# Design review: a nanobody against an Actinomycetes CHAP domain-containing protein

Target, a CHAP domain-containing protein from Actinomycetes: MQVASPGDGTAQGAIEWFQARIGDTSYQGLCEKAVENAWGTTGVWPSAIAHWKGAVRAGKAHTDGSTPPKGAFVYWDISRYGHVGIADGKGGFYATSVNGAIGHANSLSYFDNYLGWSDPQVPAS

Starting nanobody, numbered sequentially along the chain: EVQLQASGGGLVQAGGSLRLSCAASRSISEFLLMGWYRQAPGKQRELVASISDEGETYYPDSVKGRFAISRDNAENTVYLQMNSLKPEDTAVYYCNTWLTLREQFWGQGTQVTVSS

This is the structural model for those sequences.
């Protein structure tokens, strides 16, 4: 068993990836890379908006106001590339740009223009 | 702002085929994505086919190889060809579009019933 920075491909592993990096500023501007690394992958989507479109195409996007389950991707339309984070399962999330770094927020309303969430699984095209 | 009219449902024997049509009130070239969903009694609505503005298609494993989605910009219509139908395909079928990243529009349902 090797110790690695990326998660182990599970929702809990993705949460632990972010928890270990609270305060890390090296992912600023790289929100999609962070969530992919948290799930143990990289380079799948070029941006958060591209990831959201992929979820929509596959019928995995949820816009009904439901609470995202732990590990789900959560998305906002707040920059030209969008923003994405990982749901904590309790109405909050982990993401970059939470007080200028990787952080945790208690509500999806922390960022404006919430789009919705997609099923918690390893990012794929 | 977008109206979708689904048609073509009906009763068909197992192994048969049906073609559903979804006519749009606006040019379908304006849509980010069009799709077909179905909902059987007591079940959640599920996607069965989608087609993007670039022509890329998606199918879940339950229908892959049996269903085909297509679009006809001249007729302003999206089609779902359903082949090798099974009783498990019995459901109300809905067409849907995403005009933008957050604006969805749904058509009325059309009943498909597959008998043995």
């Amino acid at each position: 068993m090797q110790v690695a920075s990326p998660g182990d491909g599970t929702a809990q592993g993705a949460i632990e990836w972010f928890q270990a990096r609270i305060g890390d500023t090296s992912y600023q501007g790289l929100c999609e890379k962070a969530v992919e690394n948290a799930w143990g992958t990289t380079g799948v989507w070029p941006s958060a908006i591209a990831h959201w479109k992929g979820a929509v195409r596959a019928g995995k996007a949820h816009t009904d106001g439901s609470t995202p389950p732990k590990g789900a991707f959560v998305y906002w339309d707040i920059s030209r590339y969008g923003h994405v984070g990982i749901a904590d399962g309790k109405g909050g999330f982990y993401a970059t740009s939470v007080n200028g770094a990787i952080g945790h927020a208690n509500s999806l309303s922390y960022f404006d223009n919430y789009l919705g969430w997609s099923d918690p699984q390893v990012p794929a095209s | 702002e977008v109206q979708l009219q689904a048609s073509g449902g009906g009763l068909v024997q197992a192994g048969g085929s049906l073609r559903l049509s979804c006519a749009a009130s606006r040019s379908i070239s304006e849509f980010l994505l069009m799709g077909w969903y179905r909902q059987a009694p007591g079940k959640q609505r599920e996607l069965v086919a989608s087609i993007s503005d670039e022509g890329e298609t998606y199918y879940p494993d339950s229908v892959k190889g049996r269903f085909a989605i297509s679009r006809d910009n001249a007729e302003n219509t999206v089609y779902l060809q359903m082949n090798s139908l099974k009783p498990e395909d019995t459901a109300v079928y809905y067409c849907n579009t995403w005009l933008t990243l957050r604006e969805q529009f749904w058509g009325q349902g059309t009943q498909v019933t597959v008998s043995s």

All structures and binding outcomes here were predicted from modelled complexes, not measured.

## Round 1: W98->L + L101->M

Adding W98->L + L101->M was predicted to weaken binding relative to the parent, the best design so far. In the binder's CDR3, W98 had rested against the target's W52, V56 and T63, while L101 touched target W52 and K53 and hydrogen-bonded to W52 through its own backbone. The variant could not be placed reliably. Leucine may have covered too little of the surface under the tryptophan, but the two changes were not separated.

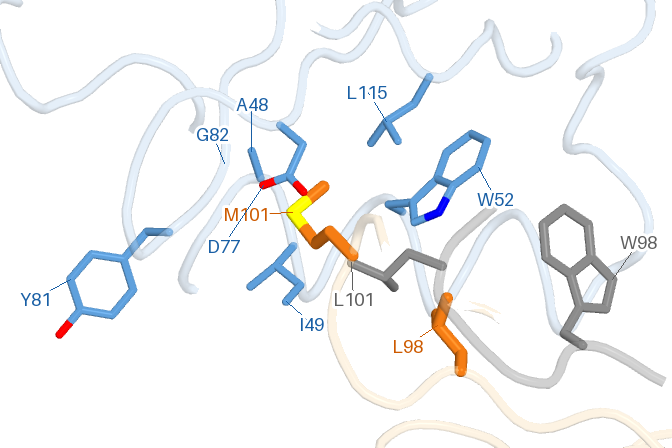
W98->L + L101->M near target I49, W52, D77 and L115, with old side chains gray, new ones orange and target residues blue. Only one of the repeated predictions is pictured each time, with dashes for its possible hydrogen bonds; the text follows the consensus of the predictions, so the two can differ.

## Round 2: S50->P + R102->Q

The predicted affinity of the S50->P + R102->Q variant came out far behind the parent's. S50, in CDR2, had hydrogen-bonded to the backbone of target R57. R102, in CDR3, had done the same with target Y114 and lay against L115. No dependable binding position emerged. Proline has no hydroxyl and glutamine is shorter than arginine, so either bond could have suffered.

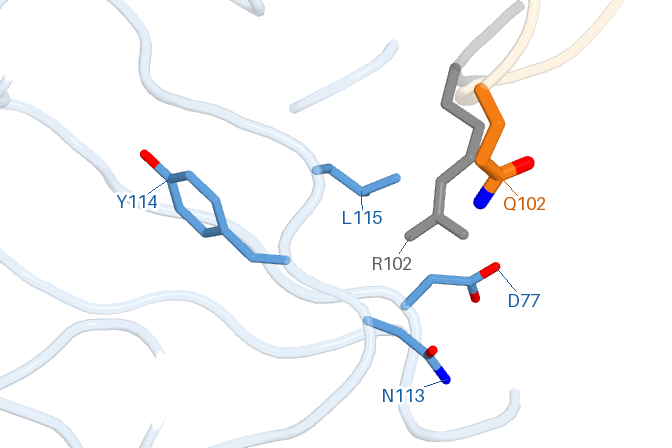
R102->Q overlaid on the parent's pose, near target N113, Y114 and L115.

## Round 3: S50->E + W98->G

With S50->E + W98->G, the binder's modelled hold on the target was much looser, and its position was uncertain. Glycine removed the entire ring that had covered target W52, V56 and T63. Glutamate put a longer, charged group where serine had met the target backbone. Both were plausible causes.

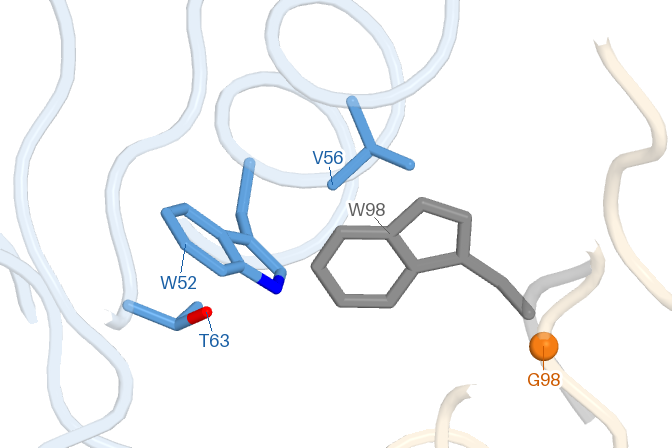
W98->G overlaid on the parent's pose, near target W52, V56 and T63.

## Round 4: E56->I + T57->I

Variant E56->I + T57->I showed a gain in predicted affinity and became the parent. In CDR2, E56 had formed a salt bridge with target R57, and I56 instead made nonpolar contact with that arginine. Binder position 57 had no consistent contact before or after.

Arginine offers a hydrocarbon stem as well as a charge, and an exposed salt bridge often gains little over contact with water. Covering the stem may therefore have been the better trade, although T57->I could also have contributed.

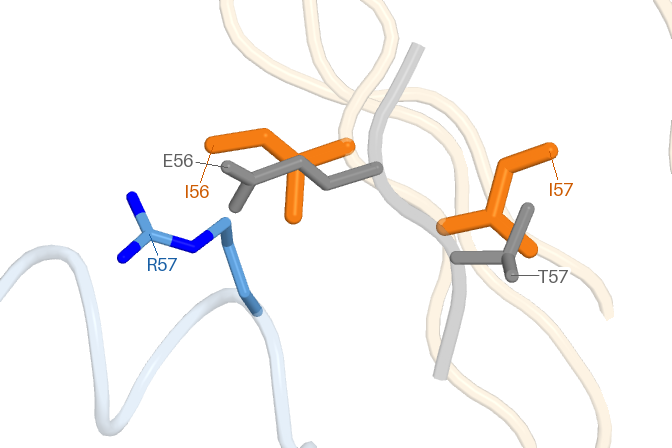
E56->I + T57->I beside target R57.

## Round 5: L33->I + L101->G

Adding L33->I + L101->G was expected to make binding much weaker. L33, in CDR1, had sat against V56 and R57 on the target's helix, and L101 in this parent reached target W52, K53 and L115. The variant had no trustworthy placement. Losing the whole side chain at 101 seemed the harsher change, though isoleucine's different branching at 33 might have mattered too.

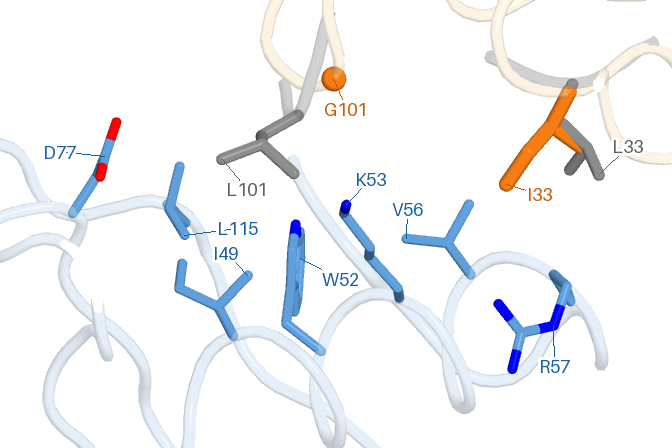
L33->I + L101->G overlaid on the parent's pose, near target W52, K53, V56, R57 and L115.

## Round 6: L33->M + S50->Y

The computed affinity of L33->M + S50->Y fell far behind the parent's, and the modelled complex was unreliable. Both original residues had met target R57, with L33 also touching V56. A longer methionine and a much bulkier tyrosine may have crowded this part of the helix. Tyrosine keeps a hydroxyl, but holds it much farther out than serine does.

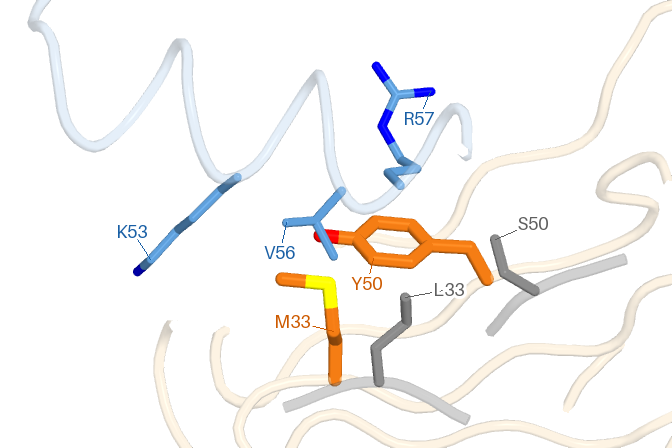
L33->M + S50->Y near target K53, V56 and R57.

## Round 7: S50->W + L101->N

The changes S50->W + L101->N left the predicted hold much looser, with no clear binding arrangement. Tryptophan replaced the small residue that had bonded to the backbone of target R57. Asparagine put a polar amide where leucine had lain against target W52 and L115. Crowding at the first site or lost hydrophobic contact at the second could have explained the result.

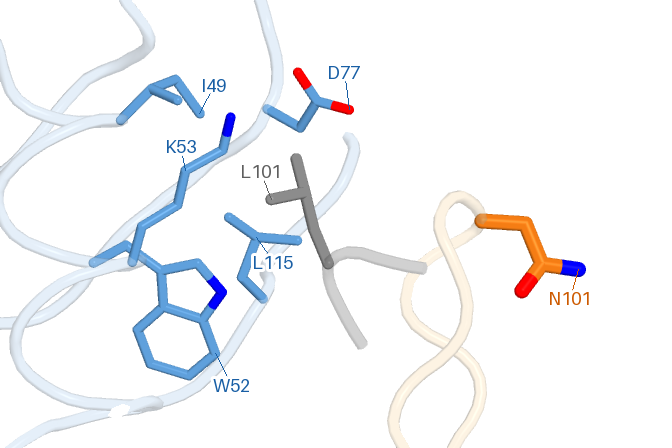
L101->N overlaid on the parent's pose, near target I49, W52, K53 and L115.

## Round 8: S50->W + R102->Y

Variant S50->W + R102->Y showed a large loss in predicted affinity and could not be positioned with confidence. It altered the residues that had bonded to the target backbone at R57 and Y114. Proline, glutamate, tyrosine and tryptophan at 50 had now all accompanied large losses. Each came with a second change, but together they suggested a need for serine's small size and hydroxyl.

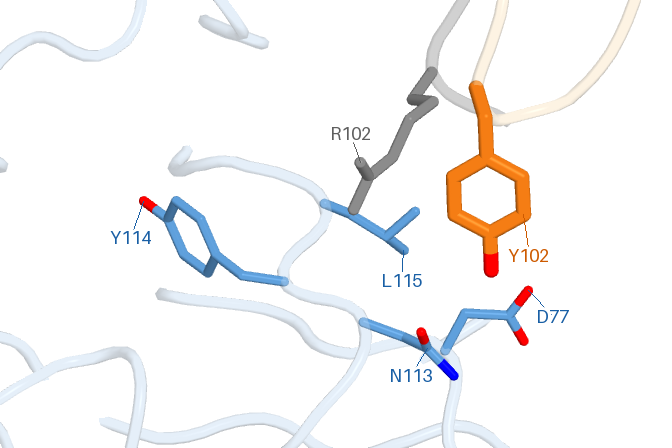
R102->Y overlaid on the parent's pose, near target N113, Y114 and L115.

## Round 9: L33->V + T100->G

Adding L33->V + T100->G was predicted to tighten binding, and both changes were carried forward. V33 kept leucine's contacts with target V56 and R57, and the binder's neighbouring L32 now reached target K53. Position 100, in CDR3, had no lasting contact as either residue.

The shorter valine may have let CDR1 settle closer to the helix, or glycine may have allowed CDR3 a more comfortable conformation. The contacts did not decide between these explanations.

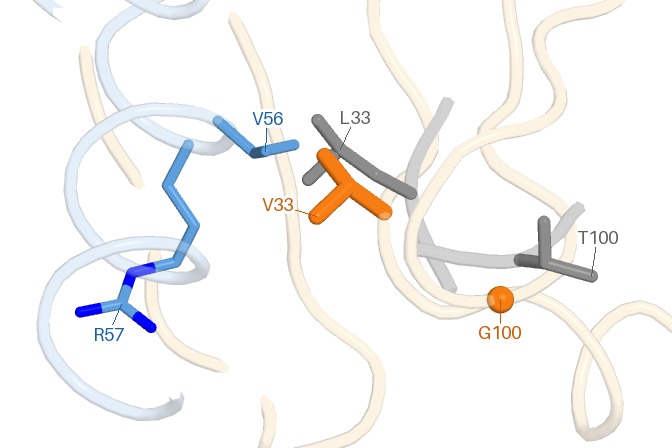
L33->V + T100->G near target V56 and R57.

## Round 10: L32->Q + W98->N

The predicted affinity of L32->Q + W98->N trailed the new parent's by a wide margin, and the variant's placement was doubtful. L32 had touched target K53, while W98 now spanned target W52, V56, A61 and T63. Both changes put polar amides in place of hydrophobic side chains, which probably suited the lysine's stem and the largely nonpolar patch less well.

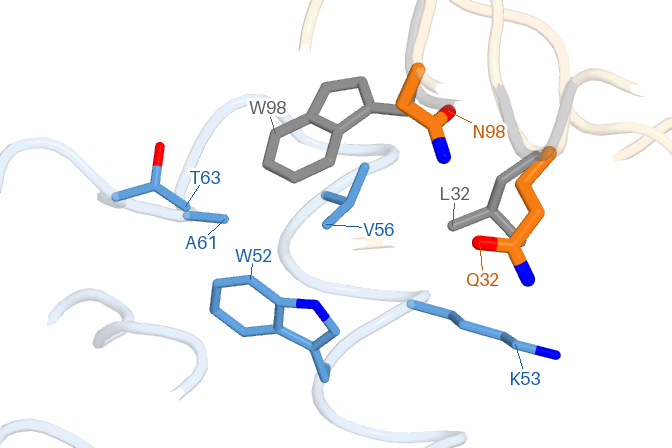
L32->Q + W98->N overlaid on the parent's pose, near target W52, K53, V56, A61 and T63.

## Round 11: S52->K + W98->H

With S52->K + W98->H, the computed hold was much looser and no convincing complex formed. The binder's S52, in CDR2, had lain against target R57, so lysine risked repulsion between like charges. Histidine kept an aromatic ring at 98, but a smaller and more polar one, probably a poor cover for the patch around target W52 and V56.

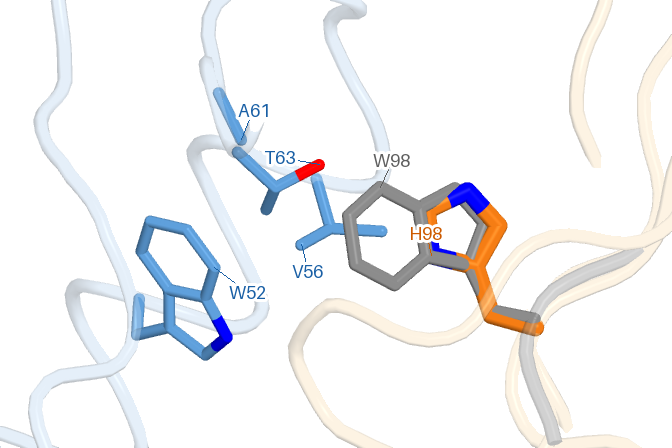
W98->H overlaid on the parent's pose, near target W52, V56, A61 and T63.

## Round 12: S52->Y + R102->K

Variant S52->Y + R102->K suffered a large loss in modelled affinity, and its orientation was unresolved. Tyrosine may have been too bulky for serine's place beside target R57. R102 in this parent leaned on target L115 without its earlier hydrogen bond. Lysine preserved the charge but not the flat guanidinium group, so shape could have mattered at either position.

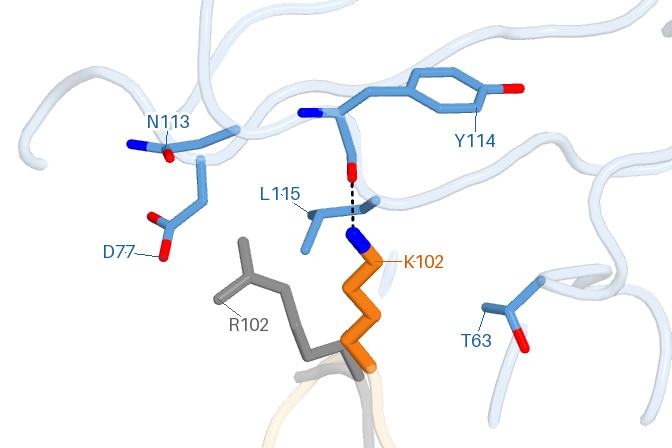
R102->K near target T63, N113, Y114 and L115.

## Round 13: S52->T + L101->I

Adding S52->T + L101->I was expected to weaken binding greatly. S52 had touched target R57, while L101 fitted among target I49, W52, K53 and D77 and kept its backbone bond to W52. The variant found no reliable position. Both changes looked conservative, but each introduced a branch close to the backbone, which a snug site may not have accommodated.

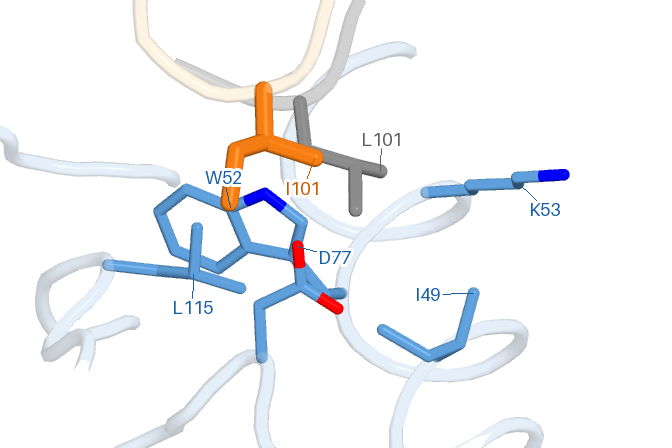
L101->I overlaid on the parent's pose, near target I49, W52, K53 and D77.

## Round 14: S52->D + E103->R

The predicted affinity of S52->D + E103->R came out ahead, and this variant became the parent. Where serine had only touched target R57, D52 formed a salt bridge with it and also contacted target K53. The binder's D53 and E54 gained salt bridges to that lysine, while L101 lost contact with it. Position 103, in CDR3, made no regular contact before or after.

An acidic CDR2 facing the basic side of the helix was the likeliest explanation, though an indirect contribution from E103->R remained possible.

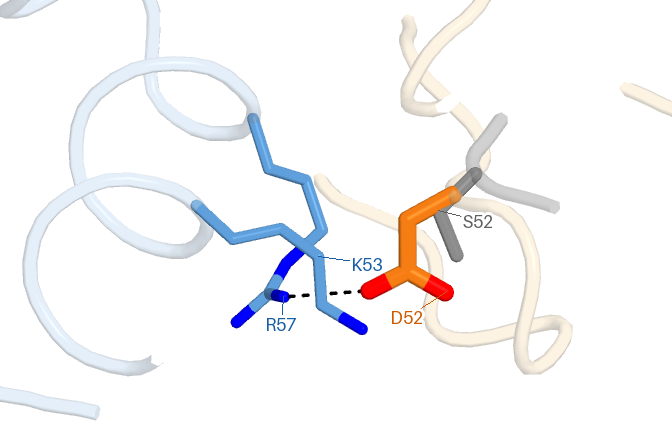
S52->D beside target K53 and R57.

## Round 15: V33->L + D52->S

Reverting two positions with V33->L + D52->S made the predicted hold much looser. L33 touched target V56 and R57 just as valine had, but S52 only grazed R57 and could not keep the salt bridge. The binder's D53 and E54 lost their bridges to target K53, and S50 lost its close fit against R57. L101 regained contact with K53. These shifts suggested that D52 had helped hold the whole acidic loop in place.

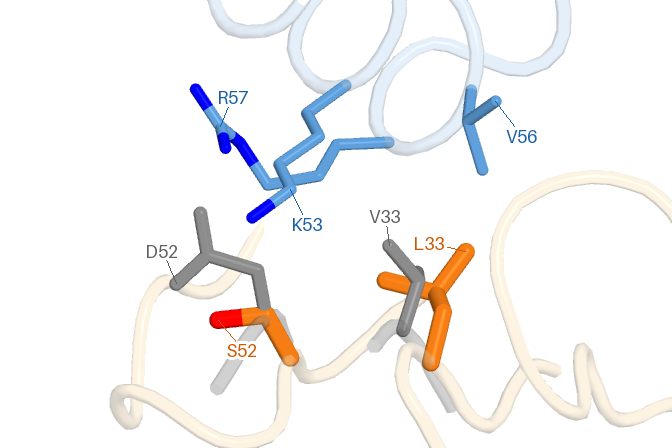
V33->L + D52->S near target K53, V56 and R57.

## Round 16: D52->S + R102->Y

Variant D52->S + R102->Y showed a loss in predicted affinity. S52 still touched target R57, but the CDR2 salt bridges disappeared again, along with S50's close fit, and L101 returned to target K53. R102 had hydrogen-bonded to the backbone of target N113. Tyrosine gave up that bond while keeping contact with target L115 and adding T63.

The repeated loss of the salt bridges tied them to D52. The drop was smaller than in round 15, hinting that V33->L had carried a cost of its own.

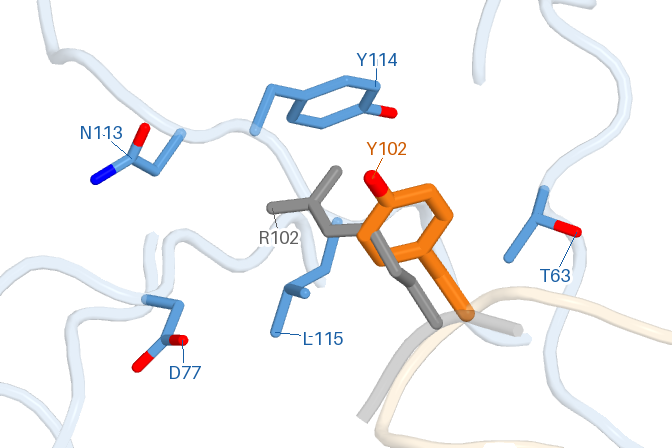
R102->Y near target T63, N113, Y114 and L115.

## Round 17: Y58->F + R102->Y

Adding Y58->F + R102->Y was predicted to make binding weaker. In CDR2, F58 retained tyrosine's contacts with target R57 and A58. Y102 again lay against target T63 and L115 without bonding to N113. That missing bond was the visible cost, although removing the hydroxyl at 58 could not be ruled out. Since Y102 allowed a defined complex here and in round 16, S50->W looked the likelier disruption in round 8, albeit on a different parent.

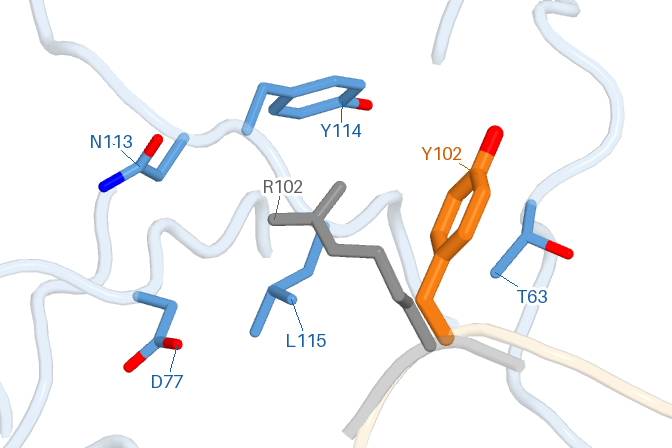
R102->Y with target T63, D77, N113 and L115.

## Round 18: I57->T + L101->M

The computed affinity of I57->T + L101->M came out behind the parent's. Binder position 57 only brushed target R57 as either residue. M101 kept the backbone bond to target W52 and the contacts with I49, W52 and L115, but lost D77. Flexible methionine may have filled the site less well than leucine, or isoleucine at 57 may have helped in a way the contacts did not show.

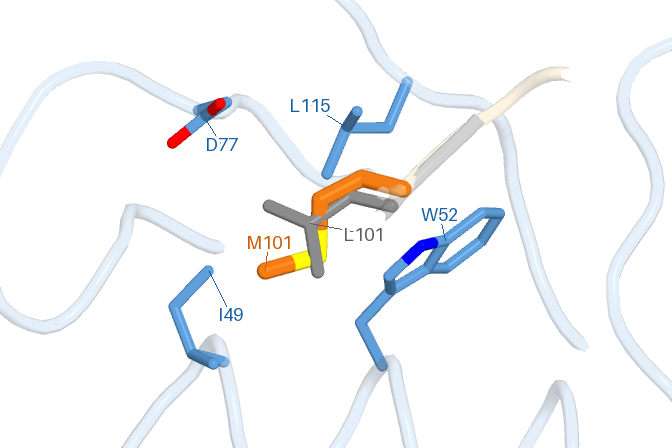
L101->M among target I49, W52, D77 and L115.

## The final design

The best design was the round 14 variant, carrying L33->V + S52->D + E56->I + T57->I + T100->G + E103->R. It was predicted to bind far better than the starting nanobody, with a confidently modelled interface.

Final sequence: EVQLQASGGGLVQAGGSLRLSCAASRSISEFLVMGWYRQAPGKQRELVASIDDEGIIYYPDSVKGRFAISRDNAENTVYLQMNSLKPEDTAVYYCNTWLGLRRQFWGQGTQVTVSS

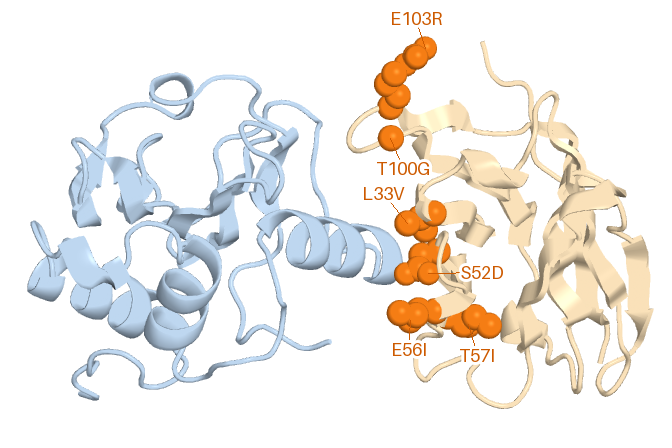
The whole final complex, with the target pale blue, the binder pale orange and side chains that differ from the start as orange spheres.

## What this target wants from a binder

The predictions favored hydrophobic side chains of particular shapes against the target's helix and the surface beside it. The binder's W98 covered target W52, V56, A61 and T63, and every variant with a smaller residue there fared worse. L101 fitted among target I49, W52, D77 and L115, and no variant replacing it improved on its parent. Valine at 33 appeared to suit target V56 and R57 better than longer residues.

Target K53 and R57 appeared to want both opposite charge and nonpolar cover. The binder's D52, D53 and E54 supplied the charge, while L32 met the lysine and I56 and Y58 met the arginine. Y58 and framework L47 also covered target A58. The predictions further favored a small hydroxyl-bearing residue at 50, bonded to the backbone of target R57, and arginine at 102, lying against target L115 and bonded to the backbone of N113.

They disfavored bulk or proline at 50, a basic or bulky residue at 52, small or polar residues at 98 and 101, and replacing R102. The binder's I57, G100 and R103 came with predicted gains but had no clear role in the contacts. All changes were made in pairs, so each preference for a single position remained an inference.